# Side-chain substitutions in a minibinder directed at ArdA

Target, the antirestriction protein ArdA from Actinomycetes (possibly a single domain): MSQISPSEAAEWARVLLAVPEHQRDALCAWTASGSYVAEGTGDLPSVSDFEERFCGTWGSFRDYAETLAEEIGLIPQDAPEELVRYFNWVAWTRDLEHDYTVVRADAISVYVFRNL

Starting 65-residue minibinder: NNGYNMSKESLIKGIKLGKELLKMFKEAYKQGEVTKEEYKEFSKVLRQRVEFLERQLEEVEREEQ

Modelled complex:
């Protein structure tokens, strides 16, 4: 990680070119976070790692967590209204965040990456 | 309170890594490994990210007071 050759930097440039222009900052932010694990190719991320781990840009991790909960059916659609009303989003979001790397994208948004 | 901000240590490491990448992009360009257009585009994106991290580091340091 601390020693990068020019040829590794060139490979990095090709990875950056492989992602859409609006996602290139996310790749840079993820690399700078130090939380990624290179896919068996030295200290640099691969396109497949980035695509597998990147969960998008969100207003907050809470926004991502709520969307994920809906997608996985955490609260069944036929759940009693009281269960839905009193679900502890704060605790669930806090516990979920341990499995993610969240990096500020700008003043109002974050990038979300899955760990592992 | 805002559990997803990078720590001071992580910011320092990220800034150092970003600057090393910028230096090596320049060397890759000199060696013909990347085009001038690629070098300019990649350096622009990475420099902007490094500058953002530097501003975050300033915020963290001020909040410690």
């Amino acid at each position: 990680m601390s020693q990068i050759s020019p040829s590794e930097a060139a490979e990095w440039a090709r990875v950056l070119l492989a992602v859409p222009e609006h996602q290139r900052d996310a790749l840079c932010a993820w690399t700078a976070s130090g939380s990624y694990v290179a896919e068996g190719t030295g200290d640099l991320p691969s396109v497949s790692d980035f695509e597998e781990r990147f969960c998008g840009t969100w207003g907050s991790f809470r926004d991502y967590a709520e969307t994920l909960a809906e997608e996985i059916g955490l609260i069944p659609q036929d759940a009693p209204e009281e269960l839905v009303r009193y679900f502890n989003w704060v605790a669930w979001t806090r516990d979920l965040e341990h499995d993610y790397t969240v990096v500020r994208a700008d003043a109002i948004s974050v990038y979300v990456f899955r760990n592992l | 309170n805002n559990g997803y901000n990078m720590s001071k240590e992580s910011l320092i490491k990220g800034i150092k890594l970003g600057k090393e990448l910028l230096k090596m992009f320049k060397e890759a360009y000199k060696q013909g490994e990347v085009t001038k257009e690629e070098y300019k585009e990649f350096s622009k994106v990475l420099r902007q990210r490094v500058e953002f991290l530097e501003r975050q580091l300033e915020e963290v340091e001020r909040e410690e007071q």

The site combined a helical face of the target, including Pro6, Trp12, Ala13, Asp25 and Cys28, with strands carrying Val102 and Arg104. The binder met it with two helices and their adjoining loops. All structures and binding outcomes described here came from computation, and none was measured. Each candidate was compared with the working design, the best sequence up to that point.

## The second helix near the target's Cys28

As a variant of the starting design, p.Arg49His was predicted to be a much weaker binder. In the binder's second helix, Arg49 had formed a salt bridge with the target's Asp25 and hydrogen bonds to the backbone of its Arg104 and Ala105. Histidine kept only the packing against target Cys28 and Ala29, probably because it was too short, and too seldom charged, to do the rest. The binder's Val45, Leu46 and Glu59 also lost contacts.

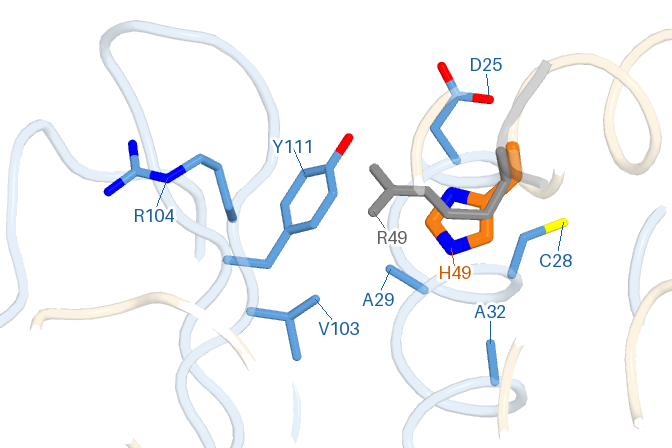
The p.Arg49His substitution near target Asp25, Cys28 and Arg104, with the old side chain in gray, the new one in orange and target residues in blue. Dashes in these pictures mark polar contacts in a single prediction; the text goes by what most predictions agree on, which may be fewer bonds.

With p.Leu46Arg introduced, the predicted affinity rose. Arginine preserved leucine's packing on the target's Cys28 and added a hydrogen bond to its Thr31, suggesting that the position suited a long aliphatic stem with a polar tip. The binder's Leu17 left that threonine, while its Glu33 and Val45 gained contacts with target Ser7 and Leu16, respectively. The substitution entered the working design.

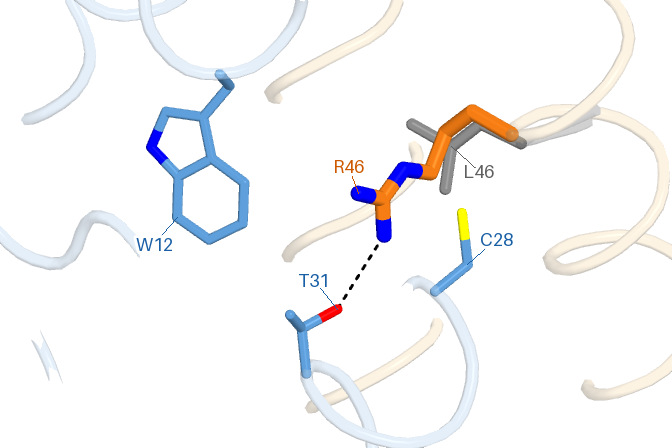
The p.Leu46Arg substitution with target Trp12, Cys28 and Thr31.

Repeated on this background, p.Arg49His was a large loss for modelled binding. The salt bridge and backbone hydrogen bonds disappeared again, this time without losses elsewhere, which strengthened the inference that they mattered in themselves. Arg49 was retained.

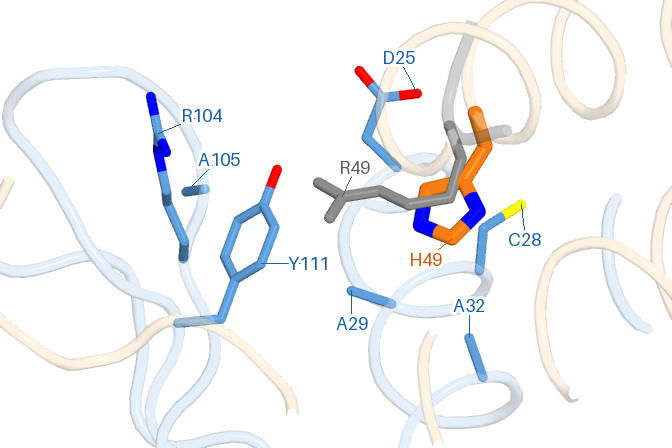
The p.Arg49His substitution with target Asp25, Cys28, Arg104 and Ala105.

## The first helix and the connecting loop

The candidate combining p.Leu17Phe, p.Met24Gln, p.Phe25Val and p.Glu33Leu was computed to bind more strongly than the working design. In the first helix, the larger Phe17 kept leucine's contact with the target's Trp12 and also reached its Ile4. Gln24 lay against target Ile4, Ser5 and Pro6 as methionine had, whereas Val25 only grazed target Ala9, where phenylalanine had packed, and Ala13. In the loop, Leu33 gave up glutamate's hydrogen bond to target Ser7, rested on Pro6 and made a backbone hydrogen bond to Arg14. Better nonpolar coverage may have helped, but no substitution could be credited alone. All four were carried forward.

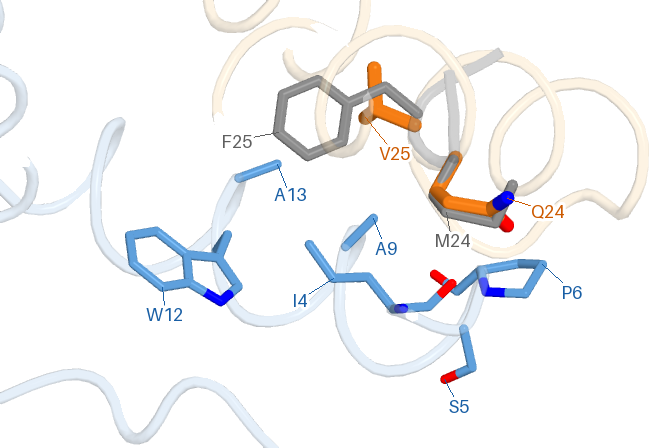
The p.Met24Gln and p.Phe25Val substitutions with target Ile4, Ser5, Pro6, Ala9 and Ala13.

As a variant of this new working design, p.Tyr29Leu was predicted to be about equally effective. Neither side chain at this first-helix position touched the target consistently, and small contact shifts elsewhere had no evident effect. It was not adopted.

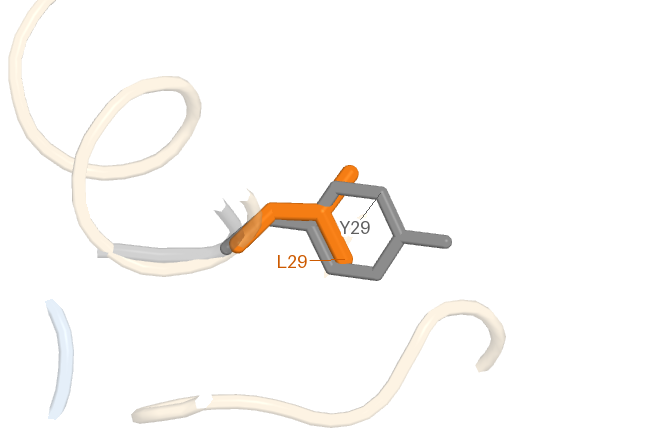
The p.Tyr29Leu substitution, with no target residue close enough to be drawn.

## Further along the second helix

With p.Gln48Arg introduced, the computed affinity held steady. Although adjacent to the binder's Arg49, neither residue maintained a target contact, so the added charge apparently found no partner. Glutamine stayed.

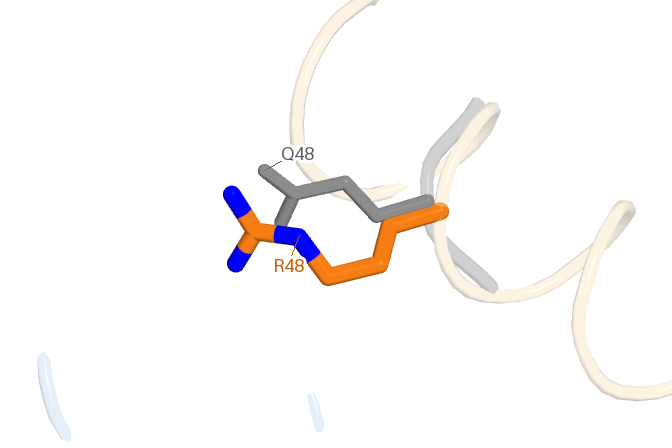
The p.Gln48Arg substitution, with no target residue within drawing range.

The p.Phe52Leu substitution was essentially neutral for predicted binding. Phenylalanine had lain across the target's Arg104, Ala105 and Asp106, while the smaller leucine reached only Arg104, and the binder's Tyr4 also lost its contacts with target Phe61. These contacts therefore seemed dispensable here, although Phe52 was kept.

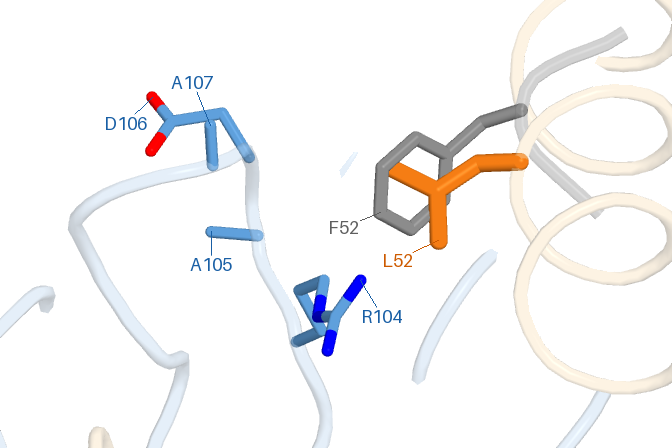
The p.Phe52Leu substitution with target Arg104, Ala105 and Asp106.

The candidate carrying p.Leu21Lys, p.Val45Met, p.Arg49Glu and p.Phe52Tyr was modelled as a far weaker binder than the working design. It yielded no reliable complex, so only the former contacts could be interpreted. Lysine brought a charge to where Leu21 had packed on the target's Ile4, Ala9 and Trp12, and glutamate put a negative charge where Arg49 had paired with target Asp25. Either could have been damaging, and neither could be separated from the larger side chains at binder positions 45 and 52. The set was discarded.

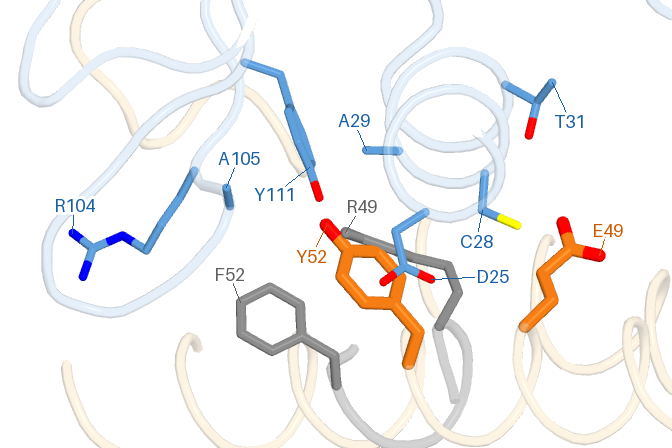
The p.Arg49Glu and p.Phe52Tyr substitutions with target Asp25, Cys28, Arg104 and Ala105.

## The face around the target's Pro6 and Trp12

As a variant of the working design, the combination of p.Leu21Ile, p.Gln24Ile, p.Ala28Trp and p.Lys44Arg was predicted to bind far more weakly. Its placement on the target was uncertain. The binder's Ala28 had sat against target Pro6, where tryptophan may not have fitted, and β-branched isoleucines may have disturbed the neighbouring first-helix packing. Lys44 had only brushed target Glu21. The cause remained unresolved, and none was kept.

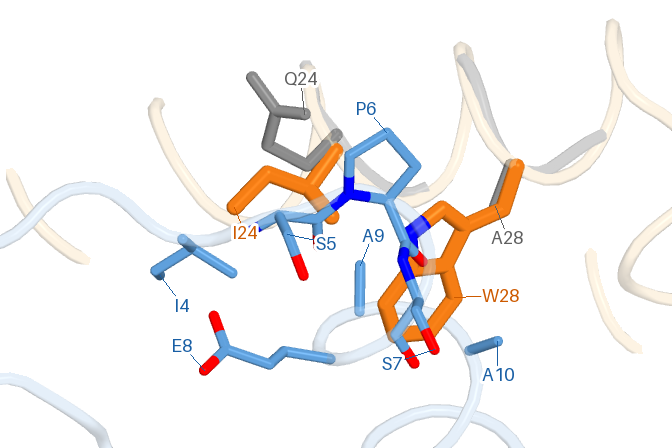
The p.Gln24Ile and p.Ala28Trp substitutions laid onto the earlier design's pose, with target Ile4, Ser5, Pro6 and Ala9.

With p.Val25Ile introduced, the expected affinity was little changed. The extra carbon turned a glancing contact with the target's Ala9 into proper packing, evidently too small a difference to matter. Valine remained.

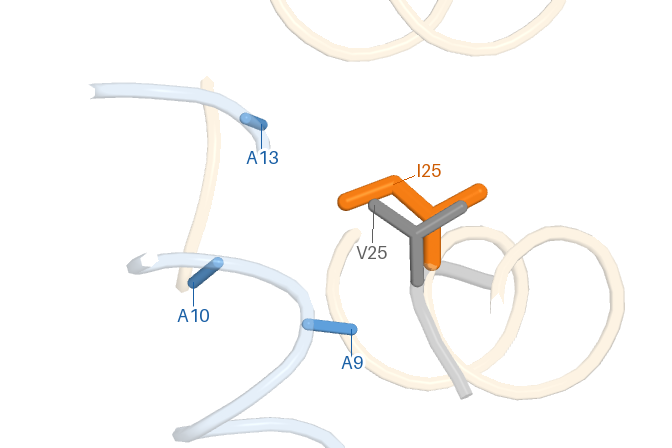
The p.Val25Ile substitution with target Ala9, Ala10 and Ala13.

Together, p.Tyr4Leu, p.Lys16Arg, p.Leu21Phe and p.Phe42Arg were a large loss for predicted binding. No dependable binding mode emerged. The binder's Phe42 had covered the target's Trp12, Ala13 and Leu16, a nonpolar patch poorly suited to arginine. Its Tyr4 had touched target Phe61, Val102, Arg104 and Val110, and its closely packed Leu21 may have left no room for a ring, whereas Lys16 had lacked a steady partner. The effects could not be apportioned, and the candidate was dropped.

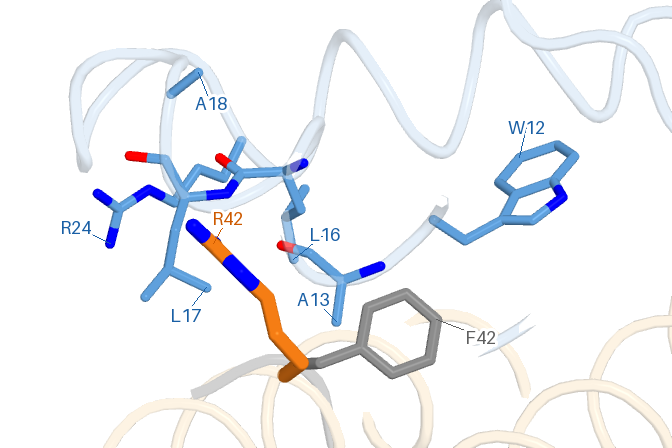
The p.Phe42Arg substitution laid onto the earlier design's pose, with target Trp12, Ala13 and Leu16.

## The binder's loops and adjacent helices

The p.Asn1Leu variant was much the same as the working design in modelled binding. Asparagine had made no lasting contact, while leucine packed on the target's Ile108, Ser109 and Val110. Packing by a probably mobile chain end may have been worth little, and it was not adopted.

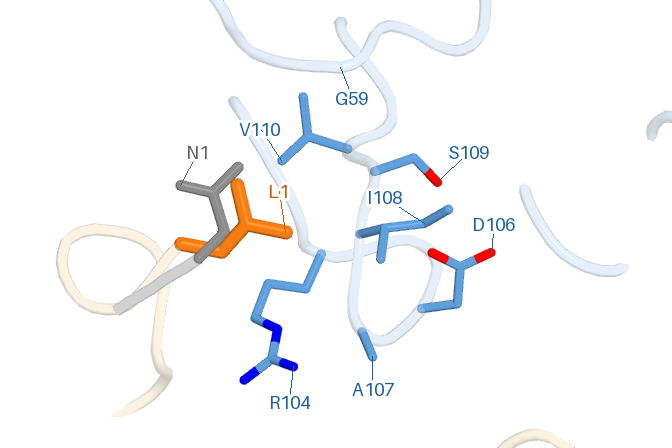
The p.Asn1Leu substitution with target Ile108, Ser109 and Val110.

As a variant of the working design, the candidate with p.Gln31Arg, p.Val34Ala, p.Glu37Met and p.Glu38Ile was a weaker binder in the prediction. Around the connecting loop, Arg31 and Ala34 loosened the packing on the target's Pro6 and Ala10, respectively, and Met37 lost a marginal contact with target Leu17. Ile38 kept glutamate's contact with that leucine and added target Ala13. The losses, which included a hydrogen bond from the binder's Asn5, may have outweighed this addition. The set was rejected.

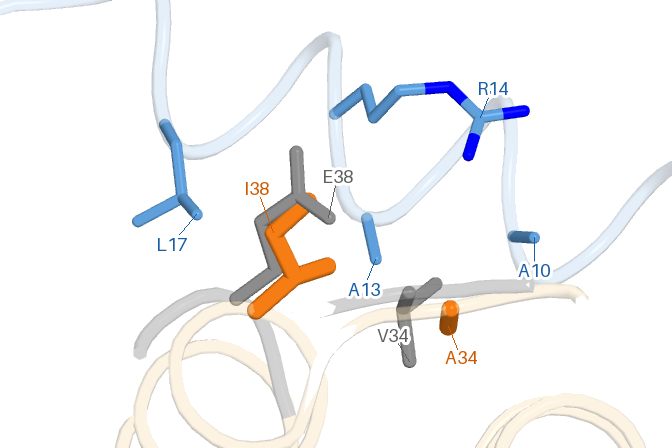
The p.Glu38Ile and p.Val34Ala substitutions with target Ala10, Ala13 and Leu17.

With p.Asn5Ser introduced, the predicted affinity stayed roughly level. The shorter serine lost the hydrogen bond to the target's Arg104 and scarcely touched it, implying that this loop contact contributed little, and so was unlikely to explain the preceding result alone. Asparagine was retained.

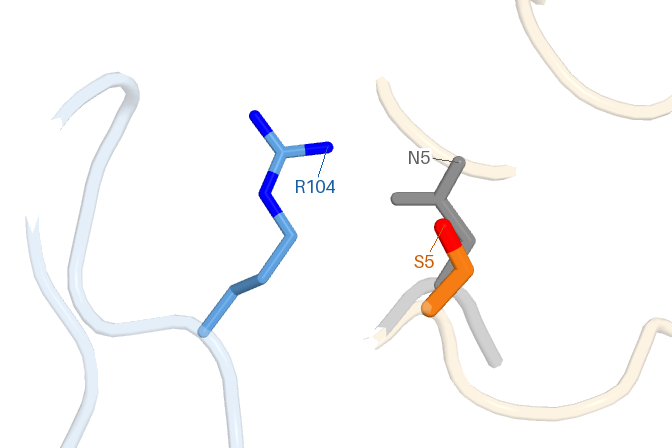
The p.Asn5Ser substitution with target Arg104.

In combination, p.Tyr4Leu, p.Phe17Leu, p.Phe42Leu and p.Arg49Tyr were a large loss for computed binding. Of tyrosine's partners on the target, Leu4 kept only Arg104. The binder's Leu17 lost target Trp12, while Leu42 preserved phenylalanine's contacts. Tyr49 packed on target Cys28, Ala29 and Ala32 but lacked arginine's salt bridge and backbone hydrogen bonds. This echoed the histidine results, although the other substitutions may have contributed. None was carried forward.

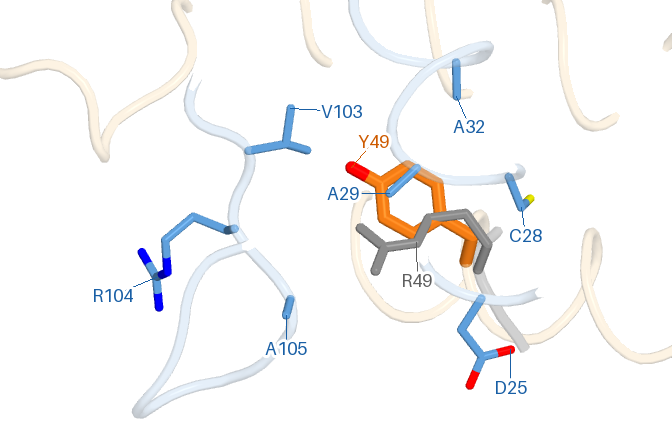
The p.Arg49Tyr substitution with target Asp25, Cys28, Ala29 and Ala32.

The variant with p.Tyr4Glu, p.Ala28Met, p.Leu33Ala and p.Arg49Glu was predicted to bind much more weakly than the working design. It could not be positioned with confidence. Glutamates replaced both the ring that had covered the target's Val102 and Val110 and the arginine that had paired with its Asp25, while both other substitutions altered side chains resting on target Pro6. Charge repulsion at position 49 was a plausible but unisolated cause, and the set was discarded.

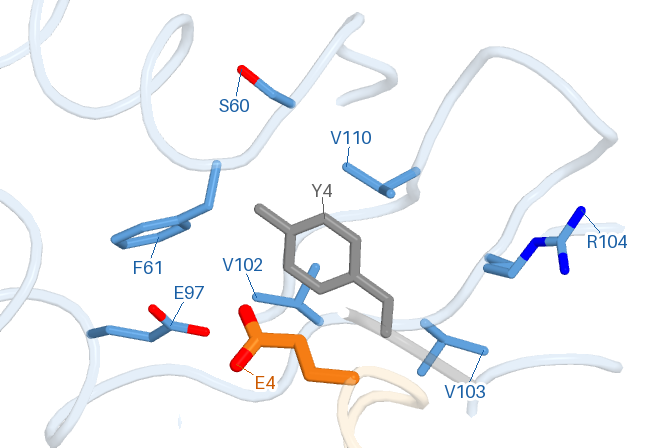
The p.Tyr4Glu substitution laid onto the earlier design's pose, with target Phe61, Val102, Arg104 and Val110.

## The interface as a whole

The best design carried p.Leu17Phe, p.Met24Gln, p.Phe25Val, p.Glu33Leu and p.Leu46Arg. Its interface was modelled with confidence, and it was predicted to bind far better than the starting design.

Final sequence: NNGYNMSKESLIKGIKFGKELLKQVKEAYKQGLVTKEEYKEFSKVRRQRVEFLERQLEEVEREEQ

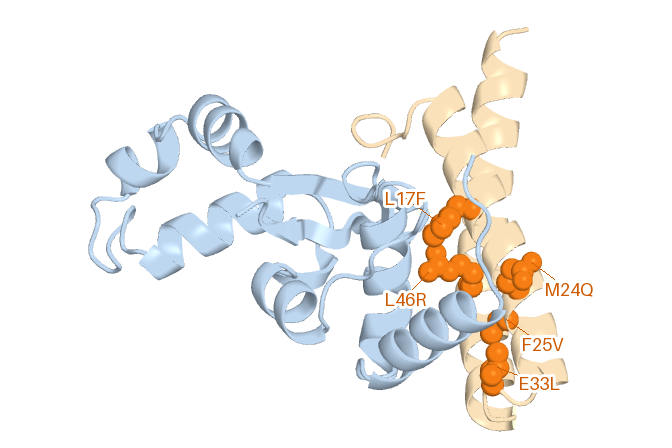
The whole final complex, with the target in pale blue, the binder in pale orange and the side chains that differ from the start as orange spheres.

The predictions most clearly favored arginine at binder position 49, linking the target's Asp25 to the backbone of its Arg104 and Ala105. They also favored arginine over leucine at 46, against target Cys28, although its hydrogen bond to Thr31 did not persist in the final model.

On evidence from grouped substitutions only, they favored nonpolar cover for the target's Trp12 from binder Phe17, Leu21 and Phe42, and a close fit around target Pro6 from Gln24, a small Ala28, Gln31 and Leu33. The same qualification applied to binder Val34 against target Ala10, and Tyr4 over target Val102 and Val110. The substitutions tried singly at binder positions 1, 5, 25, 29, 48 and 52 made little predicted difference. The changes to avoid were replacement of Arg49 and, more tentatively, charge at binder positions 4, 21 or 42 and bulk at 28.